# Exploring a minibinder's interface with a DUF2935 protein

The target is a DUF2935 family protein from Natranaerovirga.

Target sequence: MFFSIYGGILPLRVLEEISFWKLQEKEHTTVILQTLEVLEPIYIQELERWHIDLAETEETANDYLRAYASPTNGRIFTLEELDPFIQHCFDQSNQFIIFLAEMINNSIVADIQRFAPIIVDHVIRESRYFVDITQKLIEGEVITFDPLDT

Starting minibinder sequence: MKIEDIDFENLDLEELVRKYVEFKKKSDDEESDFLSEAEEAAKGNEKKSVLAKFFRHDYEFEVYYLGR

A model of the two together, with the target as the first chain:
């Protein structure tokens, strides 16, 4: 893997994207919990668990980033070393999407707070964008982290 | 509908989301003005503030990540 030889610029960018998107997914659980007022208790409990789990993943990404930034003990990680964490992040976001789709299809919330599918559909779109990026990375495809490249 | 016709402080959450969807279909300037008014009117209302922040993130996602 040629780019891992040159000091890990790409792994740093990957960790920055993970940190950002795990923060977003965590905050999305808060948006749902605060605005969808008639969710059944089982969905509330599951969302609270998702919030904790996504926050832990965000913190893990931030721990890696702090290790890169250490002025005396800085560490460079290869994509190969990060692969289990990248796979975890990919699987986690896929599972989150599946949960959100199940919740909105089975909860009474869509019948009572009819804006709820609008909120949940947006949340799913953002998580799917991250899943698509991490899938390409796992498959070894060249990806661009510049969202303005259209 | 024009932004000056909207009484943002008296919208409930359902109305606020539905108007956001309506303004997403308008020009970028009209959508941006809606976001700014919603953010201002949401001050002091925790749930509206959560939604206004969410609308801003949705807009930024479409512009910066999807290339709108």
């Amino acid at each position: 893997m040629f780019f891992s030889i040159y000091g890990g610029i790409l792994p740093l960018r990957v960790l920055e994207e993970i940190s950002f998107w795990k923060l977003q997914e965590k905050e999305h659980t808060t948006v749902i919990l605060q605005t969808l007022e008639v969710l059944e208790p089982i969905y509330i409990q599951e969302l609270e668990r998702w919030h904790i789990d996504l926050a832990e993943t965000e913190e893990t990404a931030n721990d890696y980033l702090r290790a890169y930034a250490s002025p005396t003990n800085g560490r460079i990680f290869t994509l190969e070393e990060l692969d289990p964490f990248i796979q975890h992040c990919f699987d986690q976001s896929n599972q989150f999407i599946i949960f959100l789709a199940e919740m909105i299809n089975n909860s009474i919330v869509a019948d009572i707070q009819r804006f709820a599918p609008i909120i949940v559909d947006h949340v799913i779109r953002e998580s799917r964008y991250f899943v698509d990026i991490t899938q390409k990375l796992i498959e070894g495809e060249v990806i661009t982290f510049d969202p303005l490249d259209t | 509908m024009k932004i000056e016709d909207i009484d943002f402080e008296n919208l409930d959450l359902e109305e606020l989301v539905r108007k956001y969807v309506e303004f997403k279909k308008k020009s970028d300037d009209e959508e941006s003005d809606f976001l700014s008014e919603a953010e201002e009117a949401a001050k002091g209302n925790e749930k509206k503030s959560v939604l206004a922040k969410f609308f801003r993130h949705d807009y930024e996602f479409e512009v910066y990540y999807l290339g709108r």

Every structure and effect described here comes from a model that predicts and scores the interface, with nothing measured.

## The third helix and its neighbours

What does F55L do, when Phe55 on the binder's third helix has no consistent contact with the target? The design scores above the starting sequence. Leu55 only grazes target Ile119, but binder Leu51 now rests against that residue, so the smaller side chain may let its neighbours settle. This design becomes the template, the best so far, on which trials are built until another outranks it.

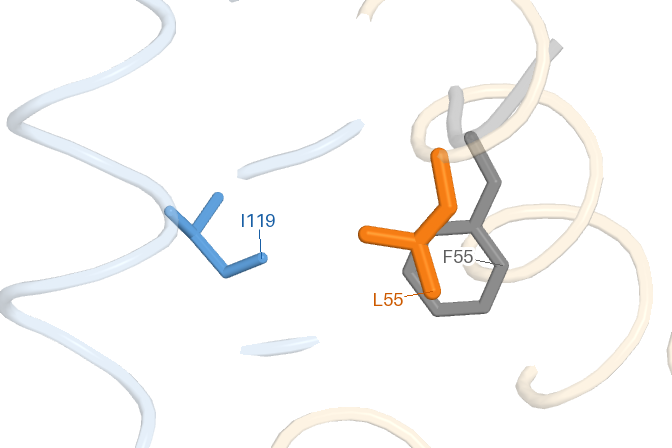
F55L beside target Ile119, with the old side chain in gray, the new one in orange and the target in blue. Only one of the repeated predictions is pictured each time, with dashes for its possible hydrogen bonds; a bond that most other predictions lack is treated as absent in the text.

How do V17I, E46R and F61V fare together? Binder Val17 touches target Phe115 and Ile118, Glu46 brushes Gln34, and Phe61 lies across Trp21, Arg125, Glu126 and Tyr129. Predicted binding is far weaker. Ile17 keeps its partners and adds target Ile119, but Val61 reaches only Trp21. Valine is probably too short to cover this patch.

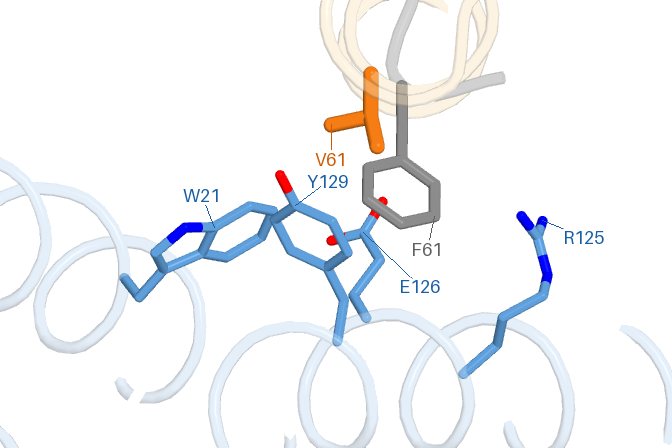
F61V with target Trp21, Arg125, Glu126 and Tyr129.

What about E14R, F54L and E62R? Binder Glu14 hydrogen-bonds to the backbone of target Arg114 and Phe115, Phe54 nestles among His28, Val31, Ile119, His122 and Val123, and Glu62 forms a salt bridge with Arg125. The design ranks far lower. The model cannot place it reliably, so contacts offer no explanation, though both new arginines could be repelled by target arginines.

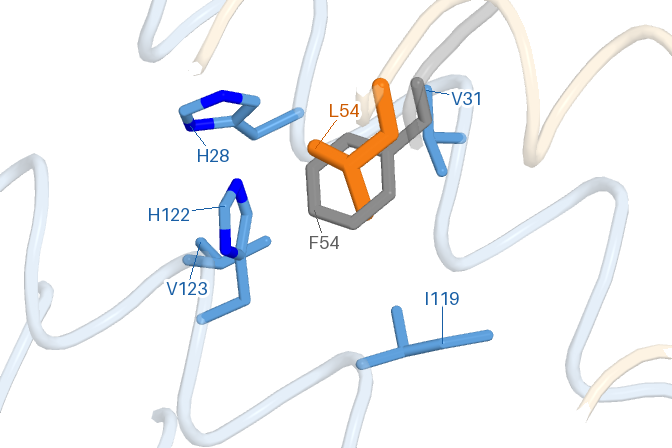
F54L with target His28, Val31, Ile119, His122 and Val123.

What follows from E14Y, H57N and E62W? This trial replaces the same glutamates along with binder His57, which touches target Gln24 and hydrogen-bonds to Glu126. It scores far below the template. Again the binder's placement is uncertain, so the loss of those polar interactions is only a plausible cause.

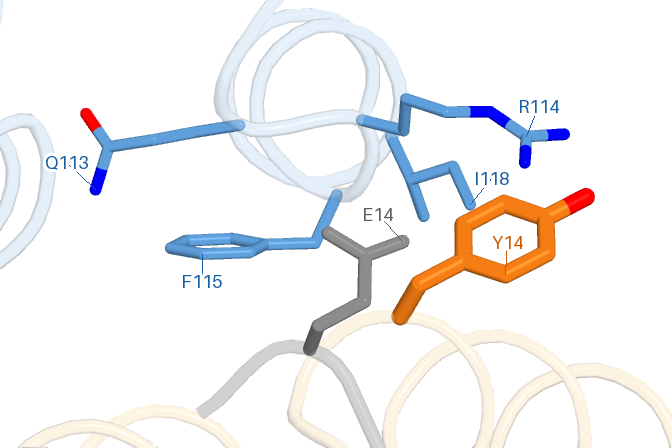
E14Y with target Gln113, Arg114, Phe115 and Ile118.

## Around target Trp21 and His122

What is the effect of Y65M alone? Binder Tyr65 leans on the target's aromatic Phe20, Trp21 and Tyr129. The substitution is predicted to be neutral, and Tyr65 stays. Met65 touches only Tyr129, which suggests that this position's contacts with the other rings are dispensable here.

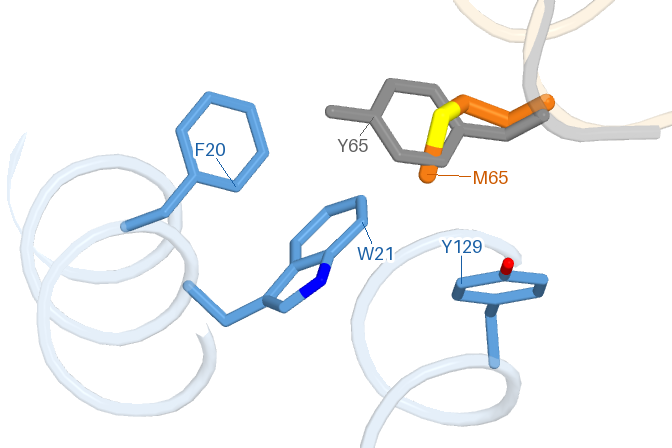
Y65M with target Phe20, Trp21 and Tyr129.

How does the interface respond to H57R, D58A and Y59F? Binder His57 hydrogen-bonds to target Glu126, Asp58 sits against His122 with its charge near that same glutamate, and Tyr59 has no lasting target contact. Predicted binding is stronger, and all three substitutions enter the template. Ala58 still meets His122, Arg57 makes only glancing contacts, and Phe59 stays out of the interface. Removing an acid and adding a base near Glu126 probably eases repulsion, although no substitution is tested alone.

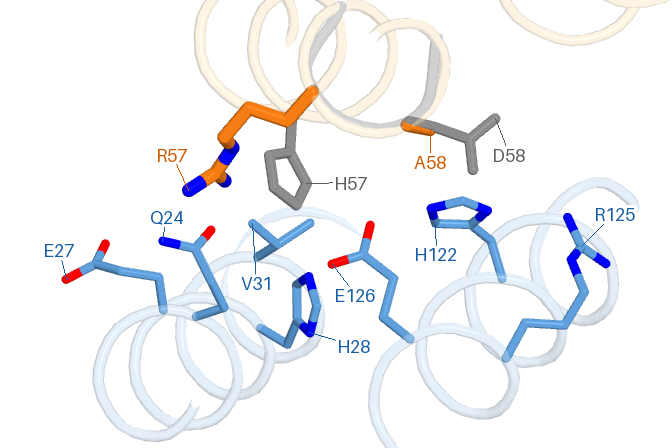
H57R and D58A with target residues including Gln24, Glu27, His122 and Glu126.

## Around target Val31 and Gln34

Where do K24A, A38L and V50I leave the design? Binder Lys24 lies near the similarly charged target Arg125, Ala38 has no regular partner on the target, and Val50 touches Val31 and Gln34. The result is a far poorer predicted binder. Ile50 adds target Thr35, but the binder shifts, with Leu13 leaving target Phe115 and Glu14 losing its bond to Arg114. The contacts do not reveal which substitution moves it.

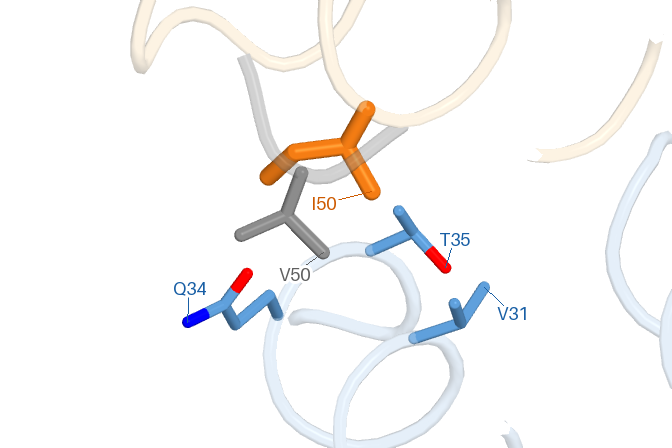
V50I with target Val31, Gln34 and Thr35.

What happens with K47R, V50K and E62D? Binder Lys47 pairs with target Glu37 and bonds to the Gln34 backbone, Val50 rests on Val31 and Gln34, and Glu62 pairs with Arg125. The design ranks lower. Arg47 preserves the lysine's interactions, and binder Lys50 and Arg57 gain salt bridges to target Glu27 and Glu126. The shorter Asp62, however, loses its bridge to Arg125, which may outweigh those gains.

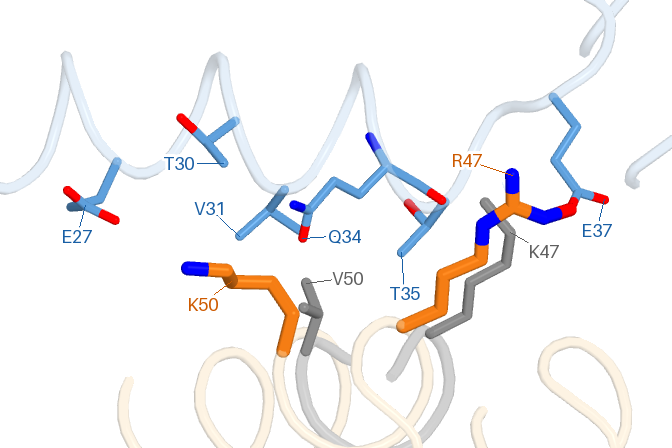
K47R and V50K with target residues including Glu27, Val31, Gln34 and Glu37.

## Target Phe115 and the aromatic patch

What comes of E14Q, E46K and F61L? Binder Glu14 bonds to the target backbone, Glu46 now hydrogen-bonds to Gln34, and Phe61 covers Trp21, His122, Glu126 and Tyr129. The combination is predicted to be deleterious. Gln14 keeps the backbone bonds, whereas Lys46 loses the bond to Gln34 and Leu61 trades the ring's partners for target Phe20. The latter two changes seem the likelier causes.

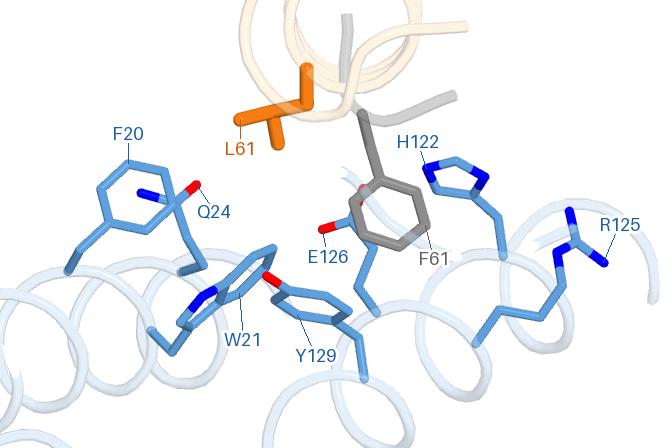
F61L with target residues including Phe20, Trp21, His122, Glu126 and Tyr129.

Does L13M make a difference? Leu13, on the binder's first helix, touches target Thr35 and Phe115. The design scores about level with the template, which keeps leucine. Met13 holds both contacts and also reaches target Glu37, so either hydrophobic side chain appears to serve.

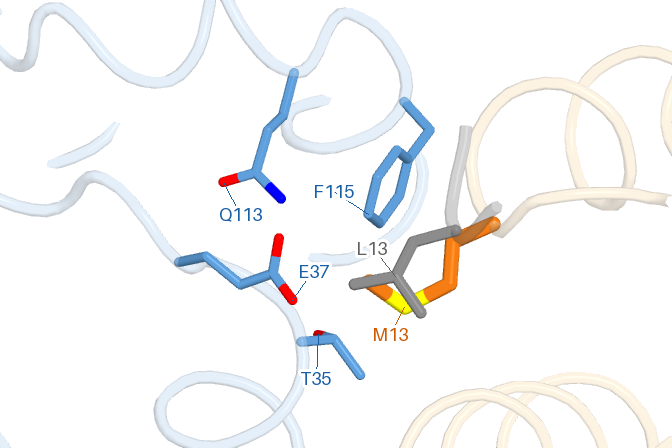
L13M with target Thr35, Glu37, Gln113 and Phe115.

And E14Q combined with V17E and V50I? Alongside the backbone bonds of Glu14, binder Val17 meets target Phe115 and Ile118, and Val50 meets Val31 and Gln34. Predicted binding is much weaker. Ile50 retains its partners, but Glu17 loses Ile118 and Gln14 merely skims target Gln113. A charge placed against this hydrophobic surface probably unsettles the first helix.

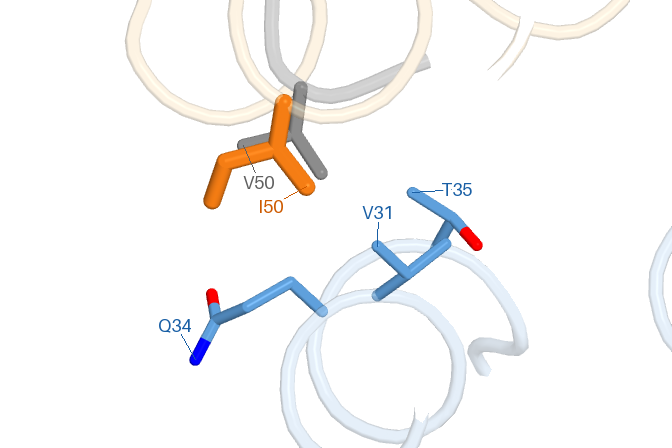
V50I beside target Val31, Gln34 and Thr35.

How do L13K, F61Y and Y65W compare with the template? Binder Leu13 contacts target Thr35 and Phe115, while Phe61 and Tyr65 share Trp21 and Tyr129. The design scores far below it. Lys13 adds a salt bridge to target Glu37, Tyr61 keeps the old ring's partners, and Trp65 exchanges target Phe20 and Trp21 for Pro147. These contacts explain little, since Met65 gives up the same rings without penalty. Added bulk, or a charge beside Phe115, may be responsible.

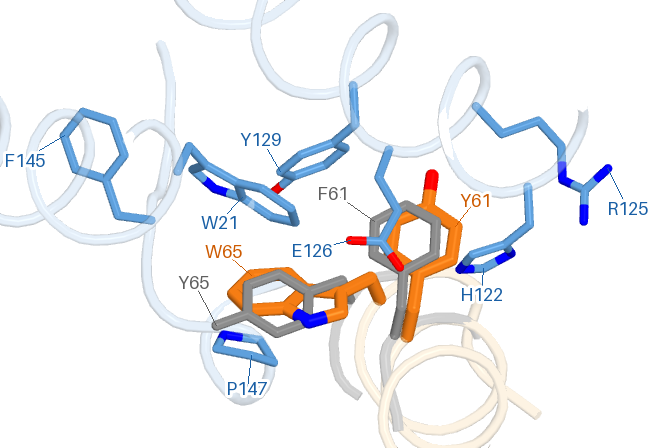
F61Y and Y65W with target residues including Trp21, His122, Glu126, Tyr129 and Pro147.

## Across the binder's three helices

What does S36D change? Ser36, on the binder's second helix, makes no persistent target contact. The substitution is predicted to be neutral and is not carried forward. Asp36 also stays clear of the target, which likely explains the result.

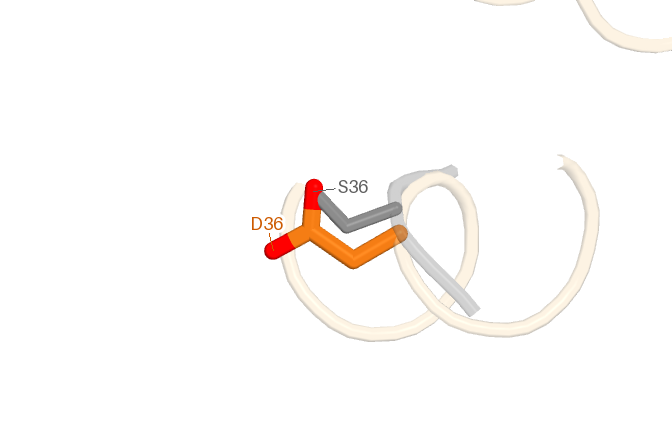
S36D, with no target residue near enough to be drawn.

What do E14F, E46A and E62S bring? These binder glutamates engage the target's Arg114 and Phe115 backbone, Gln34 and Arg125, respectively. The design ranks much lower. Phe14 still lies against Arg114 and Phe115, but its ring cannot make the hydrogen bonds, and Ala46 and Ser62 lose touch with the target. Packing alone apparently does not replace this set of polar interactions.

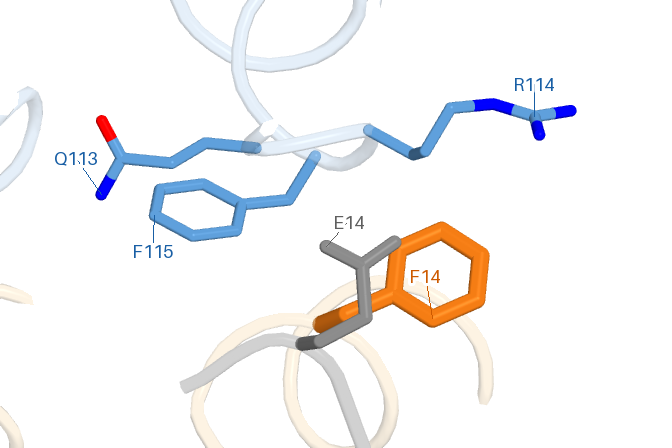
E14F with target Gln113, Arg114 and Phe115.

What happens when V50I joins F61H and Y65I? Binder Val50 touches target Val31 and Gln34, Phe61 covers Trp21, His122, Glu126 and Tyr129, and Tyr65 meets Phe20, Trp21 and Tyr129. This is a better predicted binder, and it becomes the template. Both isoleucines keep their predecessors' partners, while His61 touches target Phe20 and Gln24 and hydrogen-bonds to Glu126. Binder Leu66 and the Gly67 backbone also engage target Arg125. Smaller side chains at 61 and 65 may let the helix end sit more snugly, but the gain belongs to the three substitutions together.

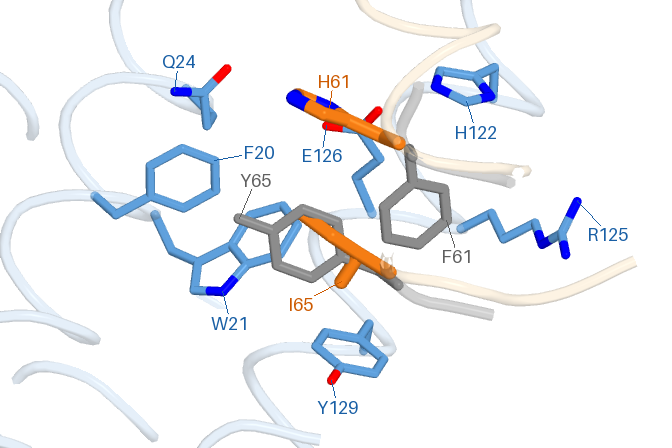
F61H and Y65I with target residues including Phe20, Trp21, Gln24, Arg125, Glu126 and Tyr129.

How does this template take E14V, F54N and I65K? Binder Glu14 holds the target backbone, Phe54 fills the site around Val31 and Ile119, and Ile65 lies on the aromatic patch. The trio is predicted to be strongly deleterious. The binder shifts, Val14 lacks the backbone bonds, and Lys65 keeps only target Tyr129. Asn54 bonds to target Glu27 but retains just Val31 of the ring's partners. Weakening several anchors at once probably lets the binder slide.

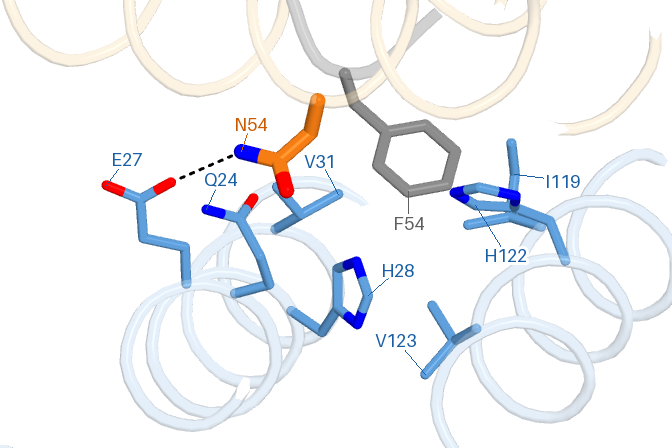
F54N with target residues including Glu27, His28, Val31, Ile119, His122 and Val123.

What of E14Q, I50V and Y64F? Binder Glu14 bonds to target Arg114 and Phe115, Ile50 rests on Val31 and Gln34, and Tyr64 has no stable target contact. Predicted binding is far weaker. In a shifted pose, Gln14 bonds to the backbone of target Gln34 instead, and Val50 hardly reaches Val31. Glutamate's charge may help fix the binder's position, though Gln14 does keep the original bonds in one earlier trial.

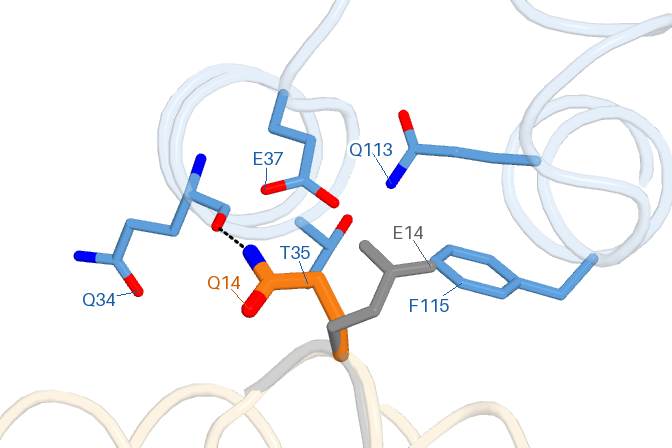
E14Q, with the old binder laid onto the new pose, near target Gln34, Thr35, Glu37, Gln113 and Phe115.

## The whole interface

The best design carries V50I, F55L, H57R, D58A, Y59F, F61H and Y65I. It ranks far higher than the start, and its interface is predicted with confidence.

Final sequence: MKIEDIDFENLDLEELVRKYVEFKKKSDDEESDFLSEAEEAAKGNEKKSILAKFLRRAFEHEVYILGR

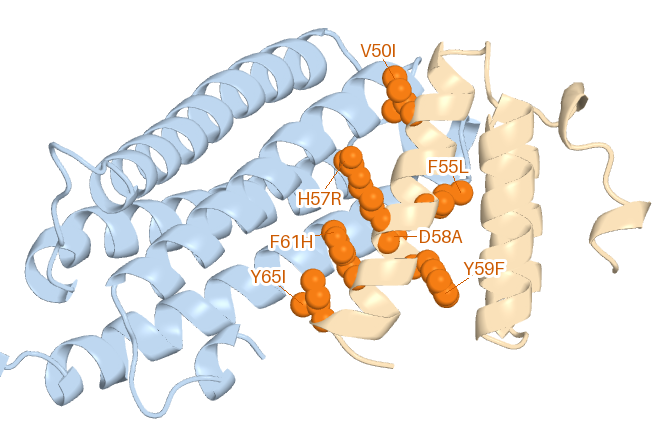
The final complex, with the target in pale blue, the binder in pale orange and side chains that differ from the start as orange spheres.

On the binder's first helix, the predictions favor hydrophobic side chains at 13, 17 and 21 against target Phe115 and Ile118, with glutamate at 14 bonding to the backbone of Arg114 and Phe115. Every trial that replaces Glu14 ranks lower, although none changes it alone.

Along the third helix, they favor a positive residue at 47 facing target Glu37, aliphatic residues at 50 and 51, and phenylalanine at 54 in the site around target Val31 and Ile119. Leucine is preferred to phenylalanine at 55, the only gain traced to a single substitution. Farther along, the favored combination has Arg57 pairing with target Glu27, a small uncharged Ala58 against His122, His61 bonding to Glu126, Glu62 reaching Arg125, and a hydrophobic residue at 65 on the aromatic patch.

The predictions argue against charges at binder positions 13 and 17, an acid at 58, smaller side chains at 54 or 62, and valine or leucine at 61, though each of these lessons is inferred from grouped substitutions. Extra salt bridges do not guarantee stronger predicted binding, and the favored designs refine the fit while keeping Glu14, Phe54 and Glu62 in place.